The starting design is a nanobody that sits with CDR1 and CDR2 against a helical face of its target, an SRPBCC domain-containing protein from Amycolatopsis, while CDR3 reaches into the neighbouring loops. All structures and binding effects described here are computed, and none has been measured.

Target sequence: MPYPPERLWAFLVSKEGAEIWLGPGAELPRERGAVYETANGTTGEIRSFHEGDRIRLTWRPKDWDHDSTMQVTVSGTGQKSTLRFHQEWLSGPEERAGQRAYWKDVTERVVAALAER

Starting nanobody: QVQLVESGGGSVQAGGSLRLSCAASGYTSRIFIMGWFRQAPGKEREGVAALFTFSGYTYYADSVKGRFTVSLDNAKNTVYLQMNSLKPEDTALYYCAAALYYAASLLSPEQYDYWGQGTQVTVSA

Computed backbone of the complex, before any changes:
Amino acid sequence: MPYPPERLWAFLVSKEGAEIWLGPGAELPRERGAVYETANGTTGEIRSFHEGDRIRLTWRPKDWDHDSTMQVTVSGTGQKSTLRFHQEWLSGPEERAGQRAYWKDVTERVVAALAER
Amino acid sequence: QVQLVESGGGSVQAGGSLRLSCAASGYTSRIFIMGWFRQAPGKEREGVAALFTFSGYTYYADSVKGRFTVSLDNAKNTVYLQMNSLKPEDTALYYCAAALYYAASLLSPEQYDYWGQGTQVTVSA
Repeated sequence: MPYPPERLWAFLVSKEGAEIWLGPGAELPRERGAVYETANGTTGEIRSFHEGDRIRLTWRPKDWDHDSTMQVTVSGTGQKSTLRFHQEWLSGPEERAGQRAYWKDVTERVVAALAER
Repeated sequence: QVQLVESGGGSVQAGGSLRLSCAASGYTSRIFIMGWFRQAPGKEREGVAALFTFSGYTYYADSVKGRFTVSLDNAKNTVYLQMNSLKPEDTALYYCAAALYYAASLLSPEQYDYWGQGTQVTVSA
């Protein structure tokens, strides 16, 4: 992304940014063990929070019968950054492919929102 | 409140093609995901394809990959399912579906909040 990693991070942890990747009405907790729920029923718990670097959390959309673990990482230097979503504990190849499409869509929404600023 | 109306169903011989249309009306700007489902007599409804309306990213069931293509015309609020190389096994009532949020697996009926009435596709040997 053509943005400093600090700018990308600040957006991701903001209310507007969290609503893009976690879901509507989301407020991202910063404390280990804190829970969240979105207006569309996604739930989870913060596992680790490394300011400016990465967040690890559980992520369970409504009607799933299992949790997943998701890690969001921001890296880069100068005027360039990389946003990475890494997800574990998915139920099989079909769910993994669907989640890959979802996180690609989320990434494009983040890019579009940053371009408007 | 979203309404979905499918069209384009019909009868075709094996190896033929059909294009289904799904016209959306109401709060269409808030649709996040569009899906296509089908149900053959005596079988469960199964997911066929999904499309994210913002990015255009698509996902397909293994049984239709390479034969079916889902697409979106934003100007018409219409989603299409291009079905090529049709087989008798593709015979089913085809449904369009829409979701305002990502909440379940893409090919799961629980993901979708709004449904059309269905359009029949019949593929003869």

Numbering runs sequentially along each chain and follows no antibody scheme. The binder's F32, F52, F54, Y57 and Y59 lay aromatic rings along the target's helical stretch from E94 to R109, while its S55 and Y57 hydrogen-bond to target D105 and E108, respectively. In CDR3, binder Y102 rests against target W59, Q99 and Y102, with hydrogen bonds to Q99 and, through its backbone, target N40. Each mutant is built on and compared with the reference, the best design so far.

What happens with F52->Y and S55->G in CDR2? The modelled interface deteriorates sharply. In the reference, F52 lies against target A101, Y102 and D105, and S55 bonds to D105 through both backbone and side chain. Glycine removes the serine hydroxyl, and tyrosine adds a polar group to a packed ring. Either could hurt, but the mutant cannot be placed reliably on the target.

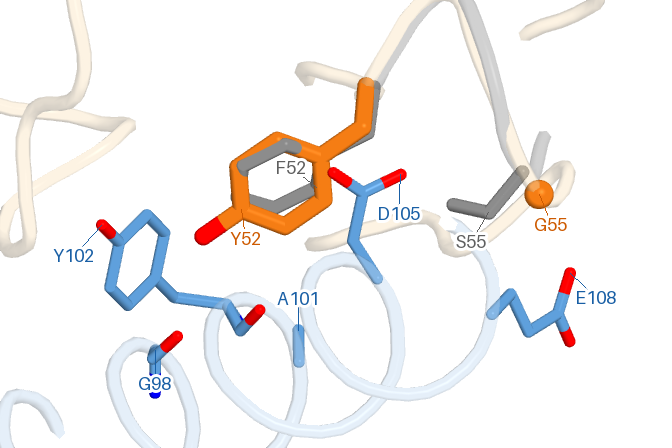
F52->Y and S55->G are laid onto the reference pose near target A101, Y102 and D105, with old side chains gray, new ones orange and target residues blue. These views use one predicted model apiece and draw its polar contacts as dashes; some don't hold up in repeat predictions, and the text doesn't count them.

How does E110->S in CDR3 fare? The modelled interface stays about level, and the change is not kept. The glutamate only grazes target D63, whereas serine hydrogen-bonds to it. Meanwhile, binder A103 loses its backbone bond to target K62, which may cancel the gain.

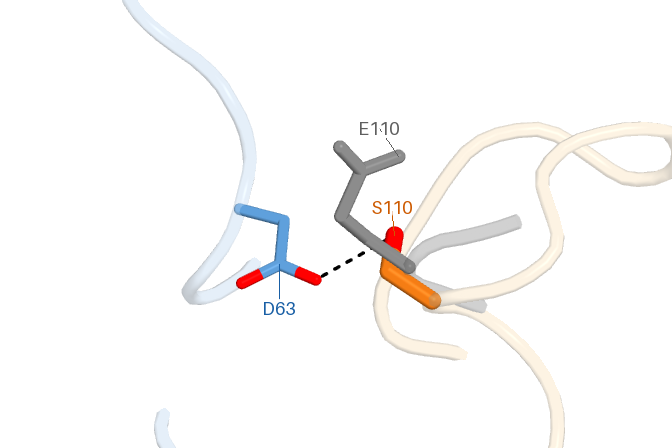
E110->S is shown beside target D63.

What follows from combining F54->D, Y102->W and S105->R? The modelled interface deteriorates, with no dependable pose. Aspartate replaces a ring resting on target E108 and R109, tryptophan lacks the hydroxyl suited to bonding with target Q99, and arginine adds bulk near target W64 and E95. Their effects cannot be separated.

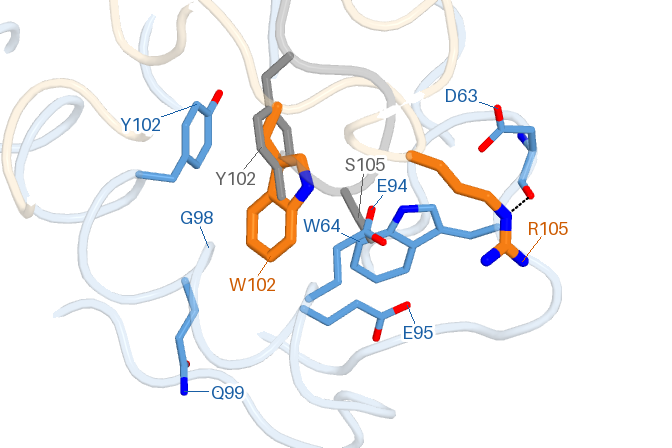
Y102->W and S105->R appear with target W64, E95, Q99 and Y102.

And S105->D alone? There is a large deterioration in the modelled interface. The serine only brushes target W64 and E95. Aspartate may be repelled by E95 or costly to shield from water, though no trustworthy pose is available to check either idea.

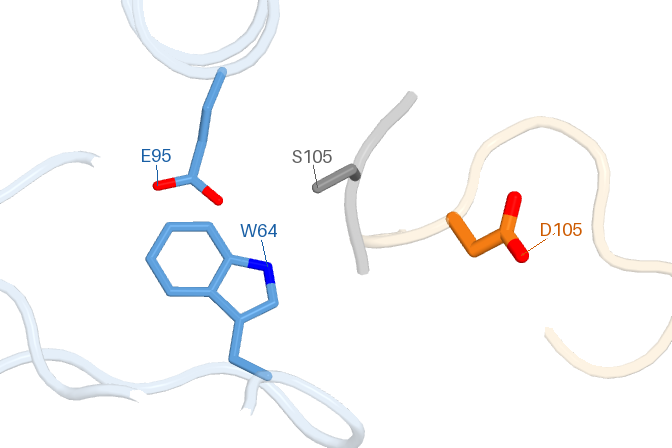
S105->D is drawn with target W64 and E95.

What do Y101->F and A104->G do in CDR3? The modelled interface improves, and this mutant becomes the reference. Phenylalanine keeps the tyrosine's contacts with target P24 and N40. Binder position 104 trades packing against target D63 for a backbone hydrogen bond to target W64, while binder A103 loses its bond to target K62. Glycine's flexibility may let the loop settle differently, although neither change is isolated here.

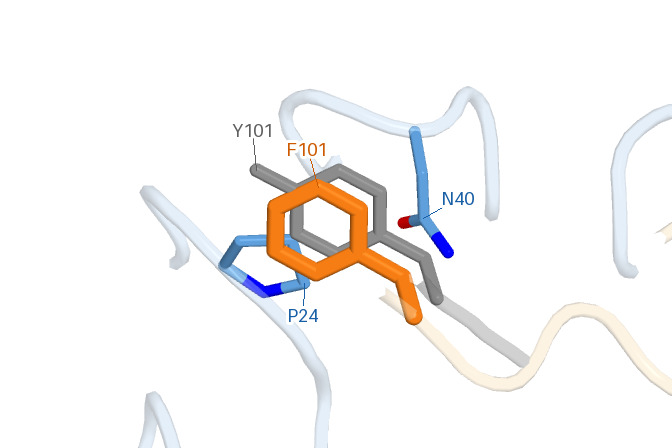
Y101->F is shown next to target P24 and N40.

Where does pairing F32->T with F52->W lead? The modelled interface deteriorates. Threonine in CDR1 gives up the ring's contacts with target Y102 and R109, while tryptophan meets the same target residues as before, A101, Y102 and D105. Lost packing and crowding by the larger ring are both possible causes.

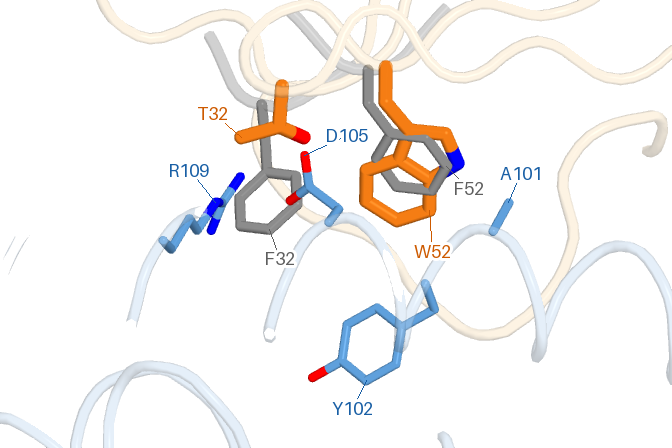
F32->T and F52->W appear with target A101, Y102, D105 and R109.

What about F32->M, Y102->R and G104->Y together? The modelled interface deteriorates greatly, and the binder's placement becomes uncertain. Two rings that lean on target Y102 give way to flexible chains, and a bulky residue replaces the glycine bonded to target W64. Any of these could disturb the fit.

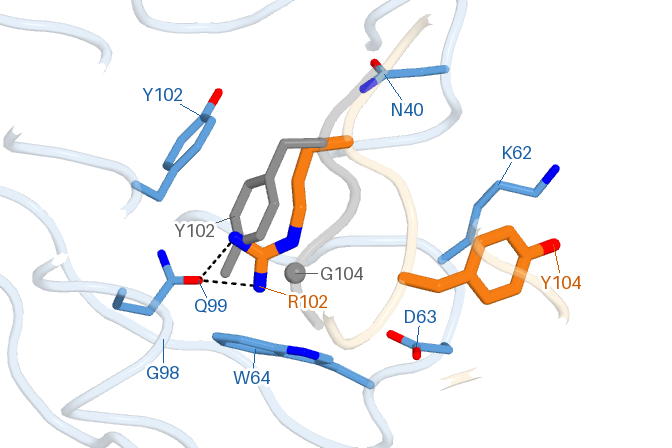
Y102->R and G104->Y are drawn among target N40, D63, W64, Q99 and Y102.

How does a mutant with Y59->M, F101->Y and L106->M compare? It improves the modelled interface, so all three changes carry forward. M59 keeps contact with target E94 but loses A97, the restored Y101 still meets target P24 and N40, and M106 lightly touches target A101 as well as G98. These small shifts do not clearly explain the gain.

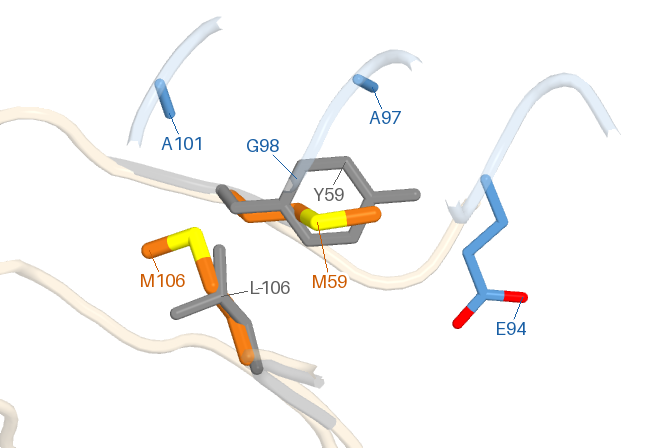
Y59->M and L106->M are shown with target E94, A97, G98 and A101.

What results from R30->S, I33->V and M59->Y? A steep deterioration of the modelled interface follows. Neither CDR1 position holds a steady target contact before or after, and Y59 regains target A97 alongside E94. The contacts leave the result unexplained, though an indirect effect on CDR1 shape is possible.

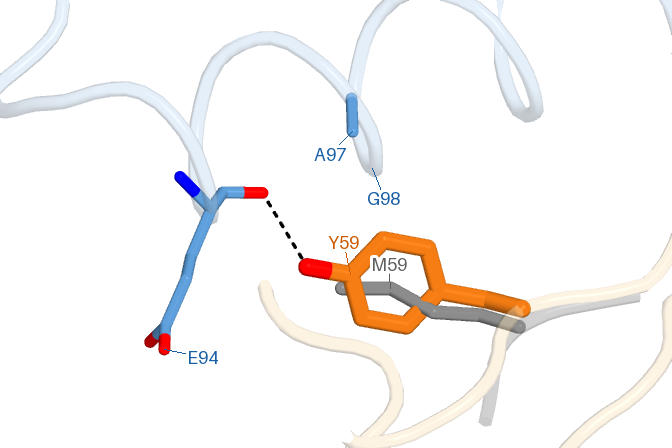
M59->Y appears beside target E94, A97 and G98.

What does Y102->N do? The modelled interface deteriorates severely. Asparagine keeps the backbone bond to target N40 and adds hydrogen bonds to target N40 and Y102, but loses target W59 and Q99. Elsewhere, binder M59 gains target G98 and binder S108 bonds to target D63, while the bond from binder G104 to target W64 disappears. The new polar contacts apparently cannot replace the tyrosine's reach and aromatic surface.

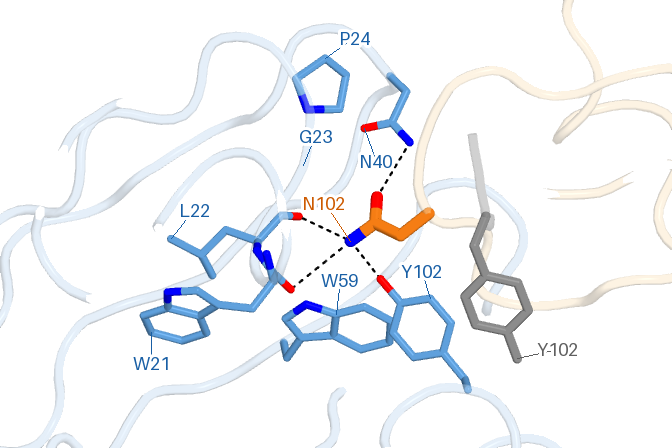
Y102->N is drawn with target P24, N40, W59 and Y102.

How do F32->V and A103->L work out? The modelled interface is essentially unchanged, and the reference stands. Valine loses target Y102 and R109, while leucine settles against target N40, which alanine only skims. A loss and a gain may offset each other.

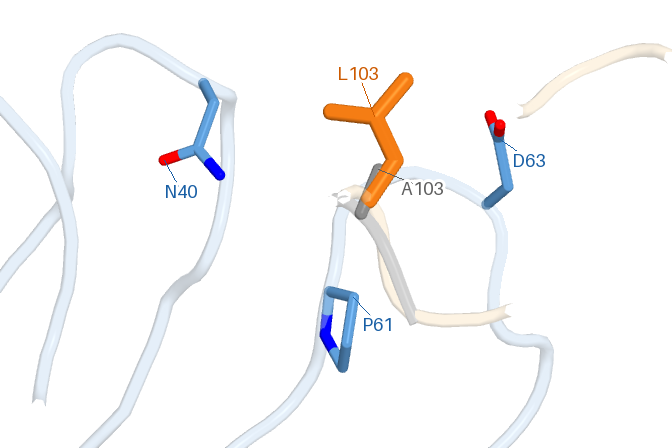
A103->L is shown near target N40, P61 and D63.

What happens with Y101->F on its own? The modelled interface deteriorates sharply. Both rings lie against target P24 and N40, so the contacts offer no explanation. The earlier gain involving this change may therefore have come from A104->G, or the effect may depend on the surrounding sequence.

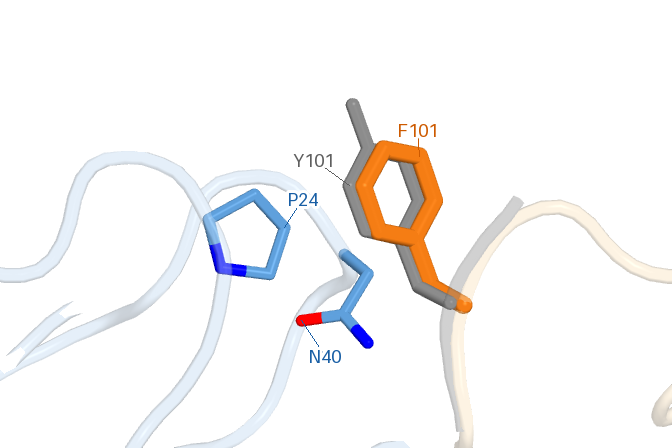
Y101->F appears with target P24 and N40.

And Y101->S? The modelled interface improves, making this the new reference. Serine still touches target P24 and N40 and adds a hydrogen bond to N40, while binder M59 picks up target G98. A ring seems unnecessary here, and since serine and tyrosine both outdo phenylalanine in this background, a hydroxyl may suit the site.

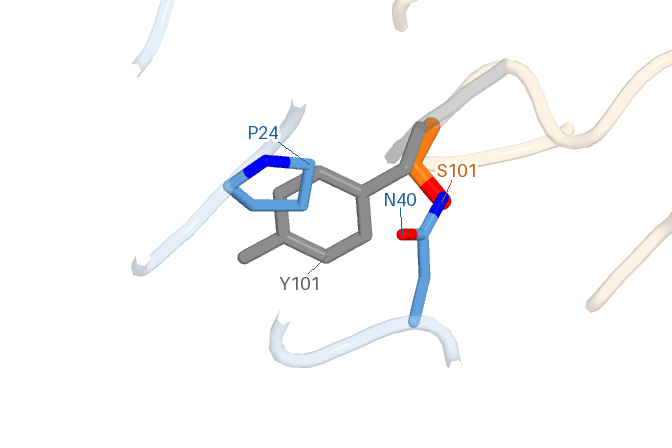
Y101->S is drawn beside target P24 and N40.

What is the effect of A103->Y? It brings an improvement in the modelled interface and joins the reference. Alanine scarcely reaches target N40, P61 and W64, whereas tyrosine lies against target N40, K62 and D63 and forms a backbone-to-backbone bond with D63. Binder S55 and M106 gain packing with target E108 and G98, respectively. Fuller coverage of the target's loops seems to outweigh binder S101 losing its P24 contact and N40 bond, and binder M59 losing G98.

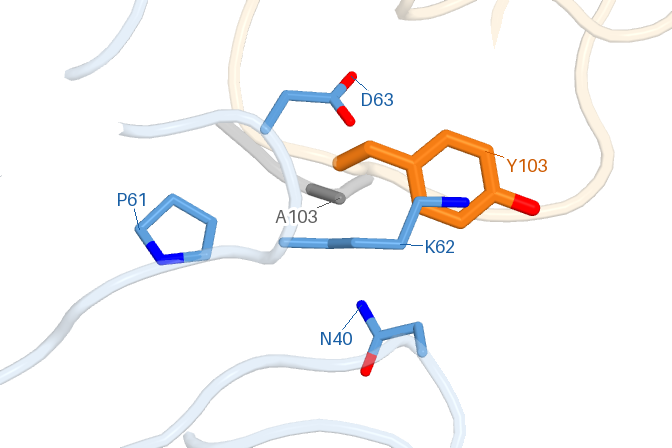
A103->Y is shown among target N40, P61, K62 and D63.

How does Y102->N fare with S101 and Y103 on either side? The modelled interface again deteriorates greatly, this time without a reliable pose. The change removes the side chain that rests on target W59 and Y102 and bonds to target Q99, and its new neighbours apparently cannot compensate.

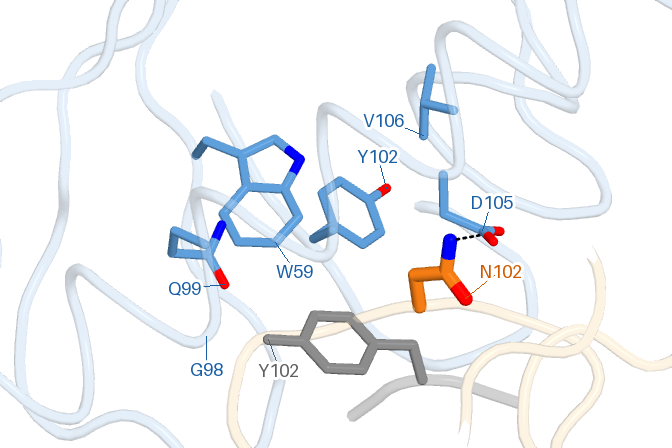
Y102->N appears with target W59, Q99 and Y102.

The best design overall carries Y59->M, Y101->S, A103->Y, A104->G and L106->M. Its modelled interface is greatly improved over the start and is predicted with confidence.

Final nanobody: QVQLVESGGGSVQAGGSLRLSCAASGYTSRIFIMGWFRQAPGKEREGVAALFTFSGYTMYADSVKGRFTVSLDNAKNTVYLQMNSLKPEDTALYYCAAALSYYGSMLSPEQYDYWGQGTQVTVSA

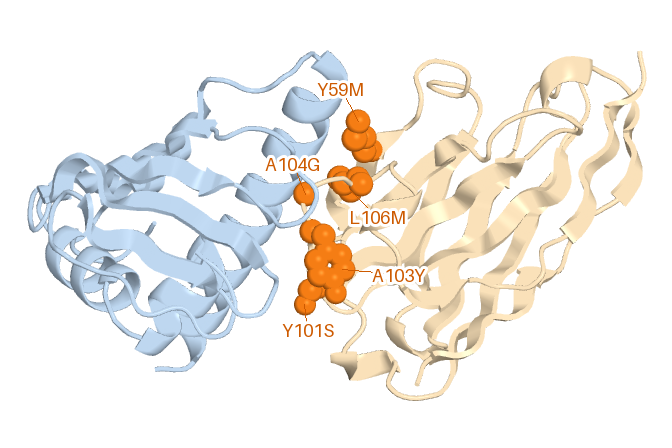
The whole final complex shows the target in pale blue and the binder in pale orange, with side chains that differ from the start as orange spheres.

Against this target, the predictions favor a binder that covers the helical face with aromatic rings and meets its acidic residues with hydroxyl groups. Binder F32, F52, F54 and Y57 supply the rings, while S55 and Y57 bond to target D105 and E108, although none is tested alone. Methionines at binder positions 59 and 106 fit this arrangement without proven individual benefit.

In CDR3, the predictions favor tyrosine at 102 against target W59, Q99 and Y102, flanked by a small polar residue at 101 and a tyrosine at 103. Glycine at 104 probably helps the backbone bond to target W64. They argue against asparagine at 102, aspartate at 105 and, with the two methionines present, phenylalanine at 101. More tentatively, they discourage other replacements at 102, a bulky residue at 104, and stripping CDR2 of the F54 ring or the S55 hydroxyl.